The target is NAD(+) diphosphatase from Bacillota.

Target sequence: MYCINCGTQLITKTDGIDGQVPYCPHCHKFQYPPFNSAISTVILSPDLKKILLIKQYGRKDNILVAGYVTKGENLETTLKREIKEEVNLEIKNYLYNDNQYYAPSNTLITNFIVISKNTNIRLTNEVDDAQWYPIDEALKVIKPQSLASYFLNKAVNKIKNIR

Starting minibinder sequence: GKLTIEELEEKLWDLFLAFAYVMRQNFGYSLYPVGEDNFTPEEYKEMLERARKKVDSSTEVPEDKKANAYRFIALLYEIIAEIEALQ

Predicted structure:
Amino acid sequence: MYCINCGTQLITKTDGIDGQVPYCPHCHKFQYPPFNSAISTVILSPDLKKILLIKQYGRKDNILVAGYVTKGENLETTLKREIKEEVNLEIKNYLYNDNQYYAPSNTLITNFIVISKNTNIRLTNEVDDAQWYPIDEALKVIKPQSLASYFLNKAVNKIKNIR
Amino acid sequence: GKLTIEELEEKLWDLFLAFAYVMRQNFGYSLYPVGEDNFTPEEYKEMLERARKKVDSSTEVPEDKKANAYRFIALLYEIIAEIEALQ
Repeated sequence: MYCINCGTQLITKTDGIDGQVPYCPHCHKFQYPPFNSAISTVILSPDLKKILLIKQYGRKDNILVAGYVTKGENLETTLKREIKEEVNLEIKNYLYNDNQYYAPSNTLITNFIVISKNTNIRLTNEVDDAQWYPIDEALKVIKPQSLASYFLNKAVNKIKNIR
Repeated sequence: GKLTIEELEEKLWDLFLAFAYVMRQNFGYSLYPVGEDNFTPEEYKEMLERARKKVDSSTEVPEDKKANAYRFIALLYEIIAEIEALQ
């Protein structure tokens, strides 16, 4: 564990009834592990026939548009902001798909099915590639054995039941 | 003592997550893809270079916050170099 203020390796120190808690000896402060909230999205084209997949940060795998909830936001605000910031799309409709606790980063990830108003992508600094895939192709090219593939499969099953 | 590759990778991941929190809180910047892990040294370097550019261009962020971010970047590169030396 490392201090979020200065990067010094944390030690453990007794903090009353909380017991052994991470402590920064440089900052002289206890640092309770943060819990994160994030959204991820299965974005459908307006005709409901294609799904947007992206590549980010030098990785070659196809994944979903996703982002962390920031201070003062609810999930819907984060959803709209991240989709606009990453791929410059406007939301027509959205609905809840599923959620999962992602233990490696201590994050609750809430996934939404999103129907876009438009298909014109404009990439930002955070996104290396974005492409629309027919639904059956998206299922084949999504990063295998990933949280993204889990959410995509759940979403596709729900989309079929909606139509 | 000398850390194993596995122990260095765990140390790298822990420090990287702390840095991800710093980047979100102080720069409004997403360091890495949500729901992803097991990054290679090359992938870490790509993310760190993008983060460094974000810090460089953040003229609105106080200098002490920028200095802290650069410190994290330096520490992360040190661990990456240790891993590469053992491979």

Every structure and every effect on binding described here is computed, not measured.

## Variant 1: Leu75Met

What happens when Leu75, in the binder's third helix, becomes methionine?

Predicted binding hardly changes, so the starting design remains the incumbent. Leucine only grazes target Gly7, whereas the longer methionine rests against it. Meanwhile binder Phe72 loses contact with target Ile4, which may cancel any gain.

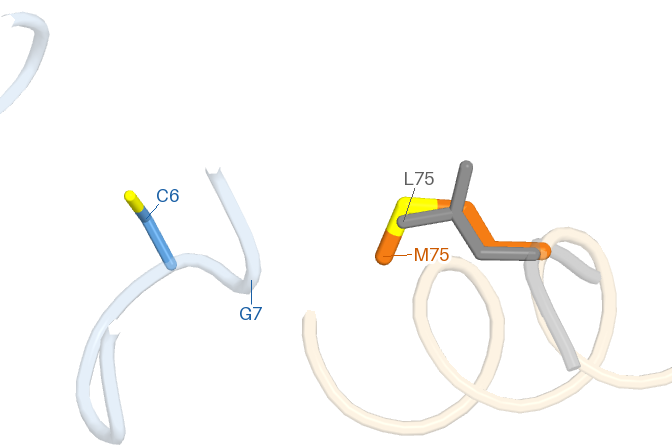
Leu75Met near target Cys6 and Gly7, with the old side chain gray, the new one orange and target residues blue. These views use one predicted model apiece and draw its polar contacts as dashes; a bond that most other predictions lack is treated as absent in the text.

## Variant 2: Arg50Pro

How does proline fare in place of Arg50, in the binder's second helix?

It comes out behind in the prediction. Arginine lies against target Tyr57, hydrogen-bonds to the backbone of target Asn125 and forms a salt bridge with target Asp128. Proline keeps none of these contacts, and it may also strain the helix.

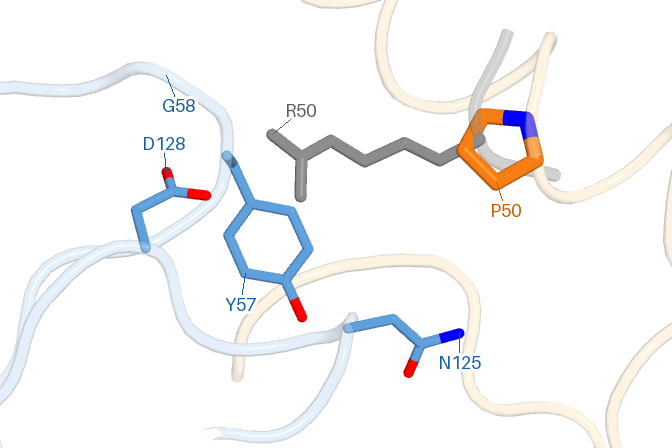
Arg50Pro with target Tyr57, Asn125 and Asp128.

## Variant 3: Arg50Gln

What if the same binder position takes glutamine, a polar residue comfortable in helices?

Computed binding goes down. Glutamine finds no lasting partner on the target, and the backbone of binder Ser30 loses its hydrogen bond to target Tyr57. Helix strain is an unlikely cause here, which points to the loss of arginine's long side chain.

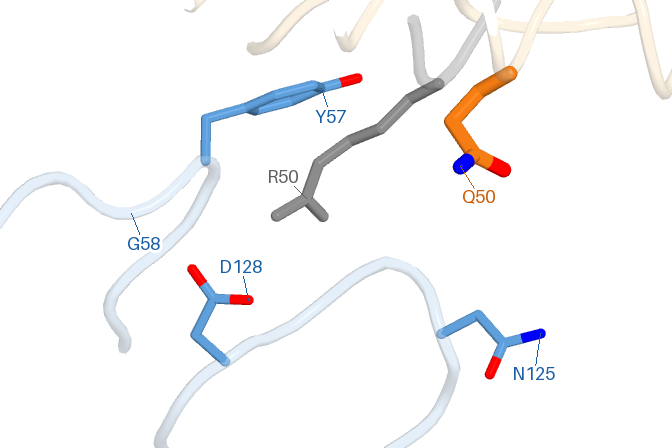
Arg50Gln beside target Tyr57, Asn125 and Asp128.

## Variant 4: Asp37Trp

What follows when Asp37, in the loop between the binder's first two helices, becomes tryptophan?

The mutation is predicted to impair binding severely. Tryptophan still hydrogen-bonds to target Tyr102 and touches target Pro104, but the position's backbone bond to target Arg59 is gone. Binder Trp13 and Leu17 also lose their packing against target Pro104 and Ser105, respectively. Although binder Tyr32 gains hydrogen bonds, the large ring seems to disturb the surrounding fit.

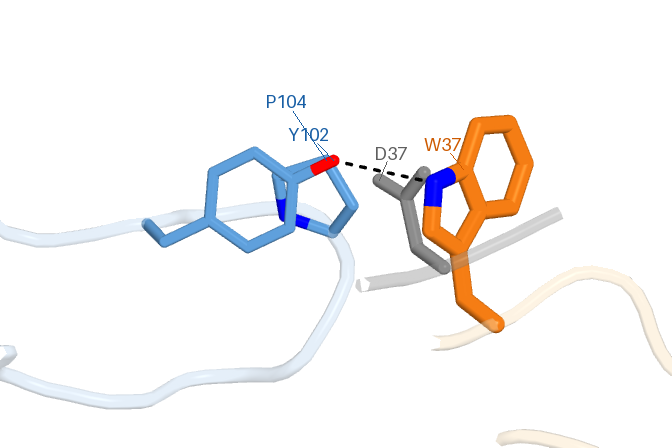
Asp37Trp with target Tyr102 and Pro104.

## Variant 5: Glu43Gly

What is the effect of glycine at Glu43, in the binder's second helix?

Computed binding goes down sharply. Glutamate lies alongside target Arg59 and pairs with its positive charge, while glycine has no side chain to offer. The backbone bonds from binder Asp37 and Asn38 to that arginine vanish too, suggesting that glutamate holds it in place for the loop. Glycine may also loosen the helix.

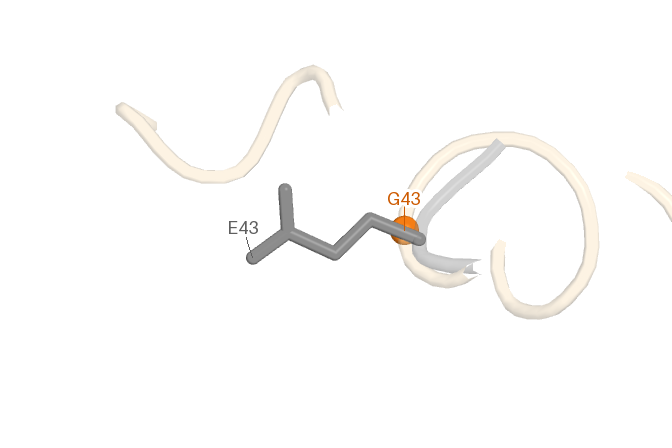
Glu43Gly, with the old binder laid onto the new pose and no target residue close enough to be drawn.

## Variant 6: Ser30Arg

How does the prediction respond when Ser30, in the binder's loop, becomes arginine?

The variant comes out behind. Arginine keeps serine's backbone bond to target Tyr57, adds hydrogen bonds to target Tyr57 and Ala66, and forms salt bridges with target Glu82, Glu86 and Glu126. Elsewhere, binder Arg50 loses its bridge to target Asp128, and binder Phe72 parts from target Cys6. With so much apparently gained, the contacts do not readily explain the result.

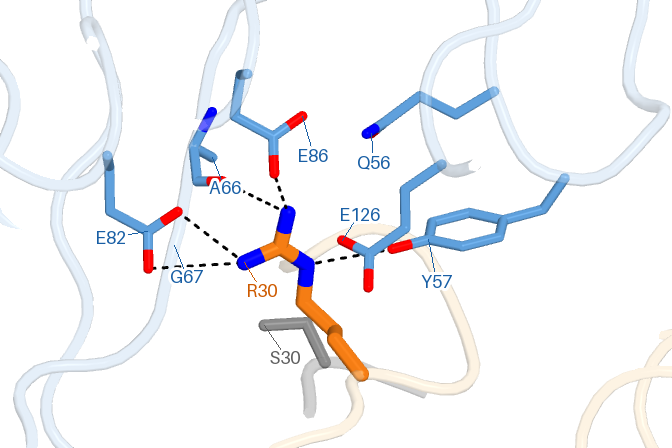
Ser30Arg among target Tyr57, Ala66, Glu82, Glu86 and Glu126.

## Variant 7: Asn68Thr

What does threonine do in place of Asn68, in the binder's third helix?

It leaves computed binding about level and is not kept. Asparagine's hydrogen bond to the backbone of target Asn5 gives way to contact with target Cys6, which binder Phe72 stops touching. The exchange appears roughly even.

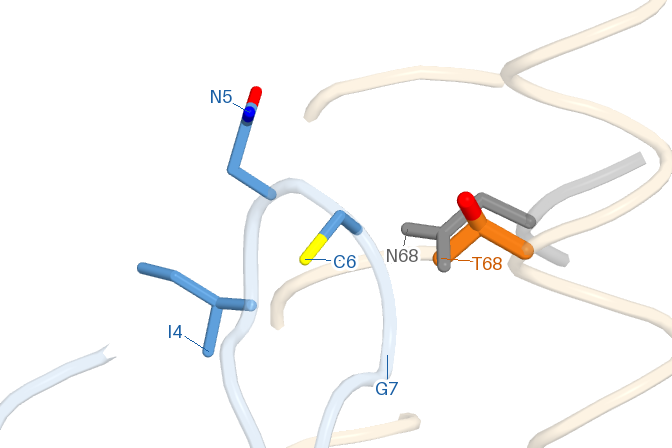
Asn68Thr near target Asn5 and Cys6.

## Variant 8: Arg50Ala

Where does the design stand with alanine at binder position 50?

It falls behind the incumbent in the prediction. Alanine's methyl group replaces none of arginine's contacts with target Tyr57, Asn125 and Asp128. Since alanine favors helices, the missing side chain is again a likelier cause than a damaged fold.

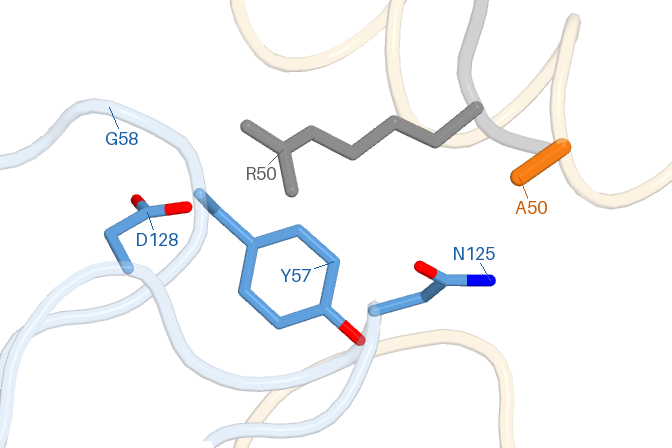
Arg50Ala with target Tyr57, Asn125 and Asp128.

## Variant 9: Pro33Asp

What comes of exchanging Pro33, in the binder's loop, for aspartate?

Computed binding goes down steeply. Proline nestles against target Tyr57 and Ile63. Aspartate touches and hydrogen-bonds to the tyrosine, but leaves the isoleucine and brings a negative charge close to target Glu86. Binder Ser30, Tyr32 and Asn38 all lose hydrogen bonds to the target, so repulsion and the loss of proline's rigidity may together unsettle the loop.

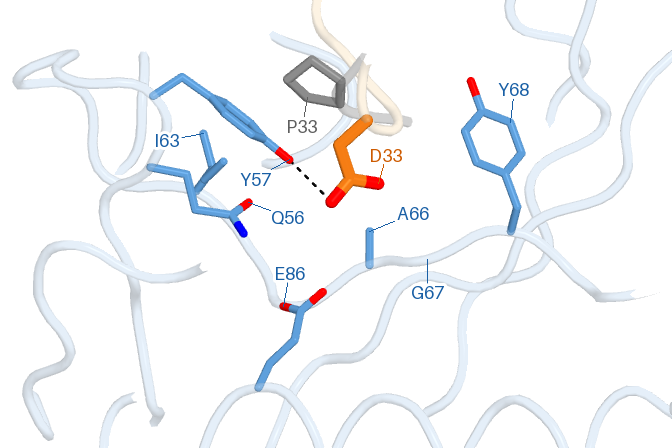
Pro33Asp among target Tyr57, Ile63, Tyr68 and Glu86.

## Variant 10: Trp13Tyr

How does tyrosine compare with Trp13, in the binder's first helix?

The swap is predicted to impair binding. Both aromatic residues lean on target Pro104 and hydrogen-bond to its backbone. The losses lie elsewhere: binder Lys11, Asp37 and Met47 separate from target Tyr2, Pro104 and Tyr57, respectively. Perhaps the smaller ring seats the binder differently, but the local contacts give no clear reason.

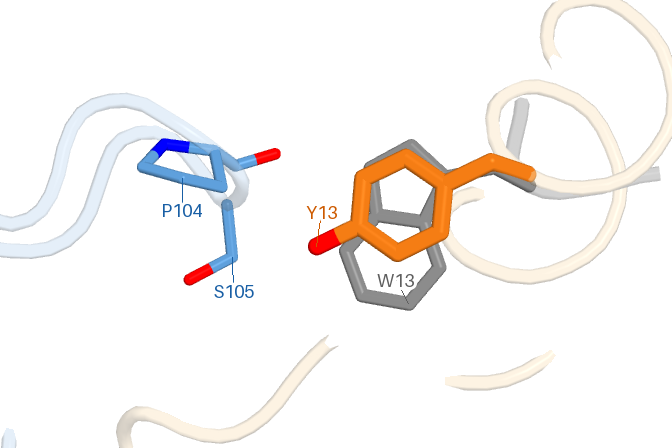
Trp13Tyr beside target Pro104 and Ser105.

## Variant 11: Tyr32Leu

What happens when Tyr32, in the binder's loop, becomes leucine?

The variant comes out ahead in the prediction and becomes the incumbent. Tyrosine's hydrogen bond to target Tyr68 is replaced by nonpolar contact with the same residue. Some packing elsewhere is lost, including that of binder Val22 with target Ile4, so the contacts alone do not account for the gain. The loop may simply sit more easily with a smaller side chain here.

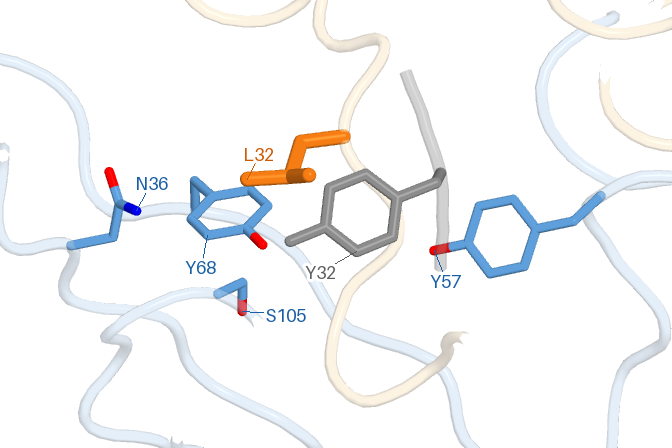
Tyr32Leu with target Asn36, Tyr57, Tyr68 and Ser105.

## Variant 12: Val22Phe

With Tyr32Leu in place, what does phenylalanine do at Val22, in the binder's first helix?

It is predicted to improve binding, and the incumbent now carries Tyr32Leu + Val22Phe. Valine only brushes target Ile4, whereas phenylalanine lies against both target Ile4 and Asn5, probably covering surface that valine is too short to reach. Binder Leu15 and Arg24 also pick up contacts with target Gly7 and Tyr68, respectively. Binder Leu32 now meets that tyrosine through a backbone hydrogen bond instead of packing.

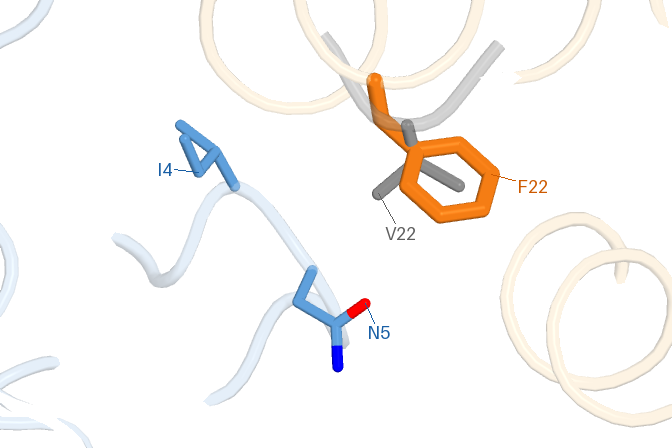
Val22Phe beside target Ile4 and Asn5.

## Variant 13: Leu32Asp

What if the binder's new Leu32 becomes aspartate?

The prediction is about even, and leucine stays. Aspartate hydrogen-bonds to target Tyr68 and rests against it, while binder Ser30 and Arg50 lose contacts with target Tyr57. That a charged residue matches leucine suggests that the earlier gain owes more to removing the tyrosine ring than to adding hydrophobicity.

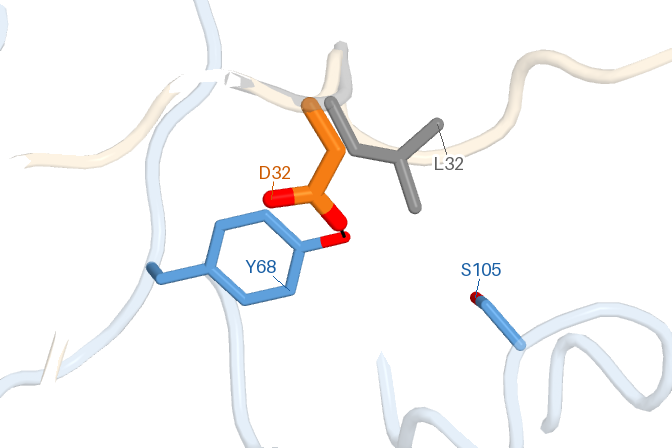
Leu32Asp with target Tyr68 and Ser105.

## Variant 14: Phe72Trp

How does tryptophan fare at Phe72, in the binder's third helix?

It comes out far behind in the prediction. Phenylalanine covers the target loop from Ile4 to Gly7, and tryptophan extends that reach to target Cys3. However, binder Asn68, Arg71 and Leu75 lose contacts with target Cys6, Thr8 and Gly7, respectively. The larger ring may wedge the rest of the helix away.

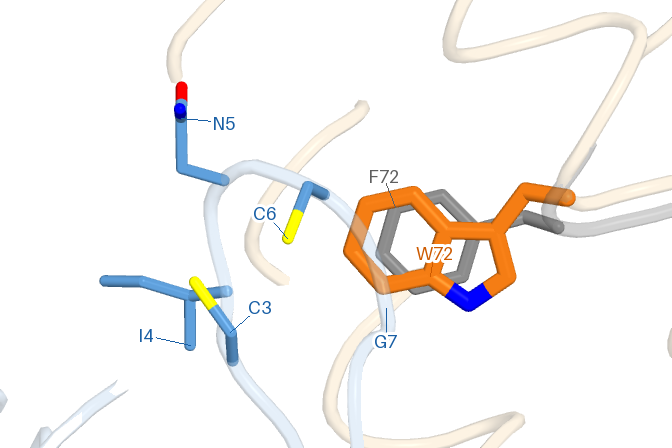
Phe72Trp against the target stretch from Cys3 to Gly7.

## Variant 15: Arg50Tyr

What is the result of tyrosine at binder position 50?

Computed binding holds about steady, and arginine is retained. Tyrosine merely skims target Asn125, without arginine's contacts to target Tyr57 and Asp128, so the salt bridge appears dispensable in this design. Bulk may be what separates tyrosine from proline, glutamine and alanine, though those were tried on the starting design and the contacts leave the matter open.

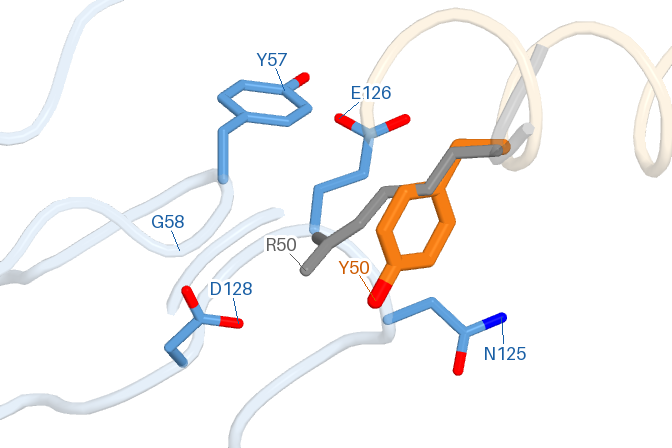
Arg50Tyr near target Tyr57, Asn125 and Asp128.

## Variant 16: Phe72Lys

What follows when binder Phe72 becomes lysine?

The mutation is predicted to impair binding greatly. Lysine makes no stable contact with the target loop that phenylalanine covers. The first helix suffers too: binder Ala18 leaves target Tyr2, and binder Tyr21 and Phe22 leave target Ile4. A flexible, charged side chain probably disrupts a largely nonpolar patch shared by both helices.

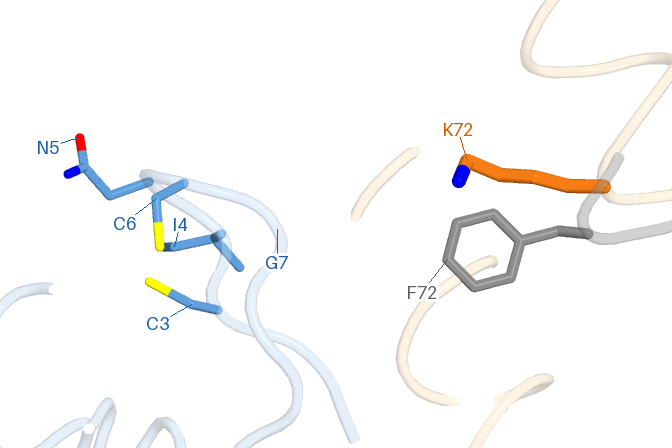
Phe72Lys with the target stretch from Cys3 to Gly7.

## Variant 17: Phe39Tyr

What does tyrosine do in place of Phe39, in the binder's loop?

Predicted binding is essentially unchanged, and the incumbent stands. Either ring lies against target Arg59, and the added hydroxyl finds no target partner. Binder Met47 loses touch with target Tyr57 at little apparent cost.

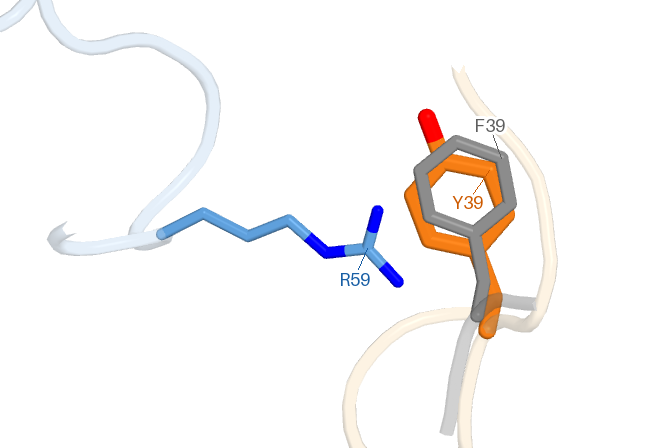
Phe39Tyr beside target Arg59.

## The final design

The best design overall is Val22Phe + Tyr32Leu, which comes out far ahead of the start in the prediction and has a confidently modelled interface.

Final sequence: GKLTIEELEEKLWDLFLAFAYFMRQNFGYSLLPVGEDNFTPEEYKEMLERARKKVDSSTEVPEDKKANAYRFIALLYEIIAEIEALQ

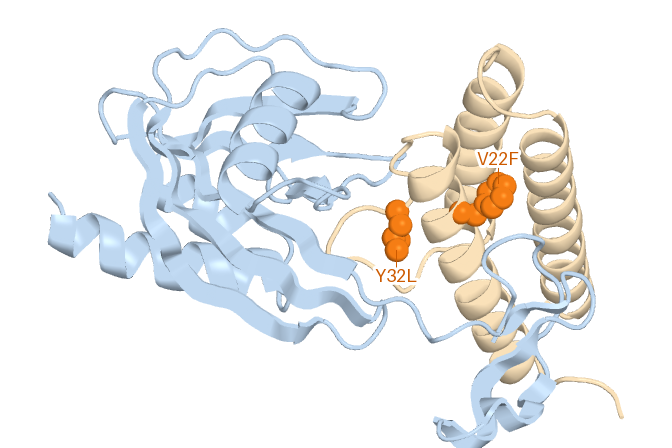
The final complex, with the target pale blue, the binder pale orange and the side chains from Val22Phe + Tyr32Leu as orange spheres.

## What this target wants from a binder

The predictions favor well-fitted nonpolar side chains over the target's N-terminal stretch from Tyr2 to Gly7. Phenylalanine suits binder position 22 better than valine, and suits position 72 far better than either bulkier tryptophan or charged lysine. Beside target Pro104, tryptophan is preferred to tyrosine at binder position 13.

In the binder's loop, the predictions favor serine over arginine at 30, leucine or aspartate rather than tyrosine at 32, proline at 33 and compact aspartate at 37. They argue against tryptophan at 37 and against a negative charge at 33, near target Glu86. In the binder's second helix, they favor acidic Glu43 facing target Arg59 and a large residue, arginine or tyrosine, at 50.

Binder positions 39, 68 and 75 tolerate the conservative mutations tried. Extra contacts at one residue are a poor guide to predicted binding, so each mutation is best judged together with what it does to the rest of the interface.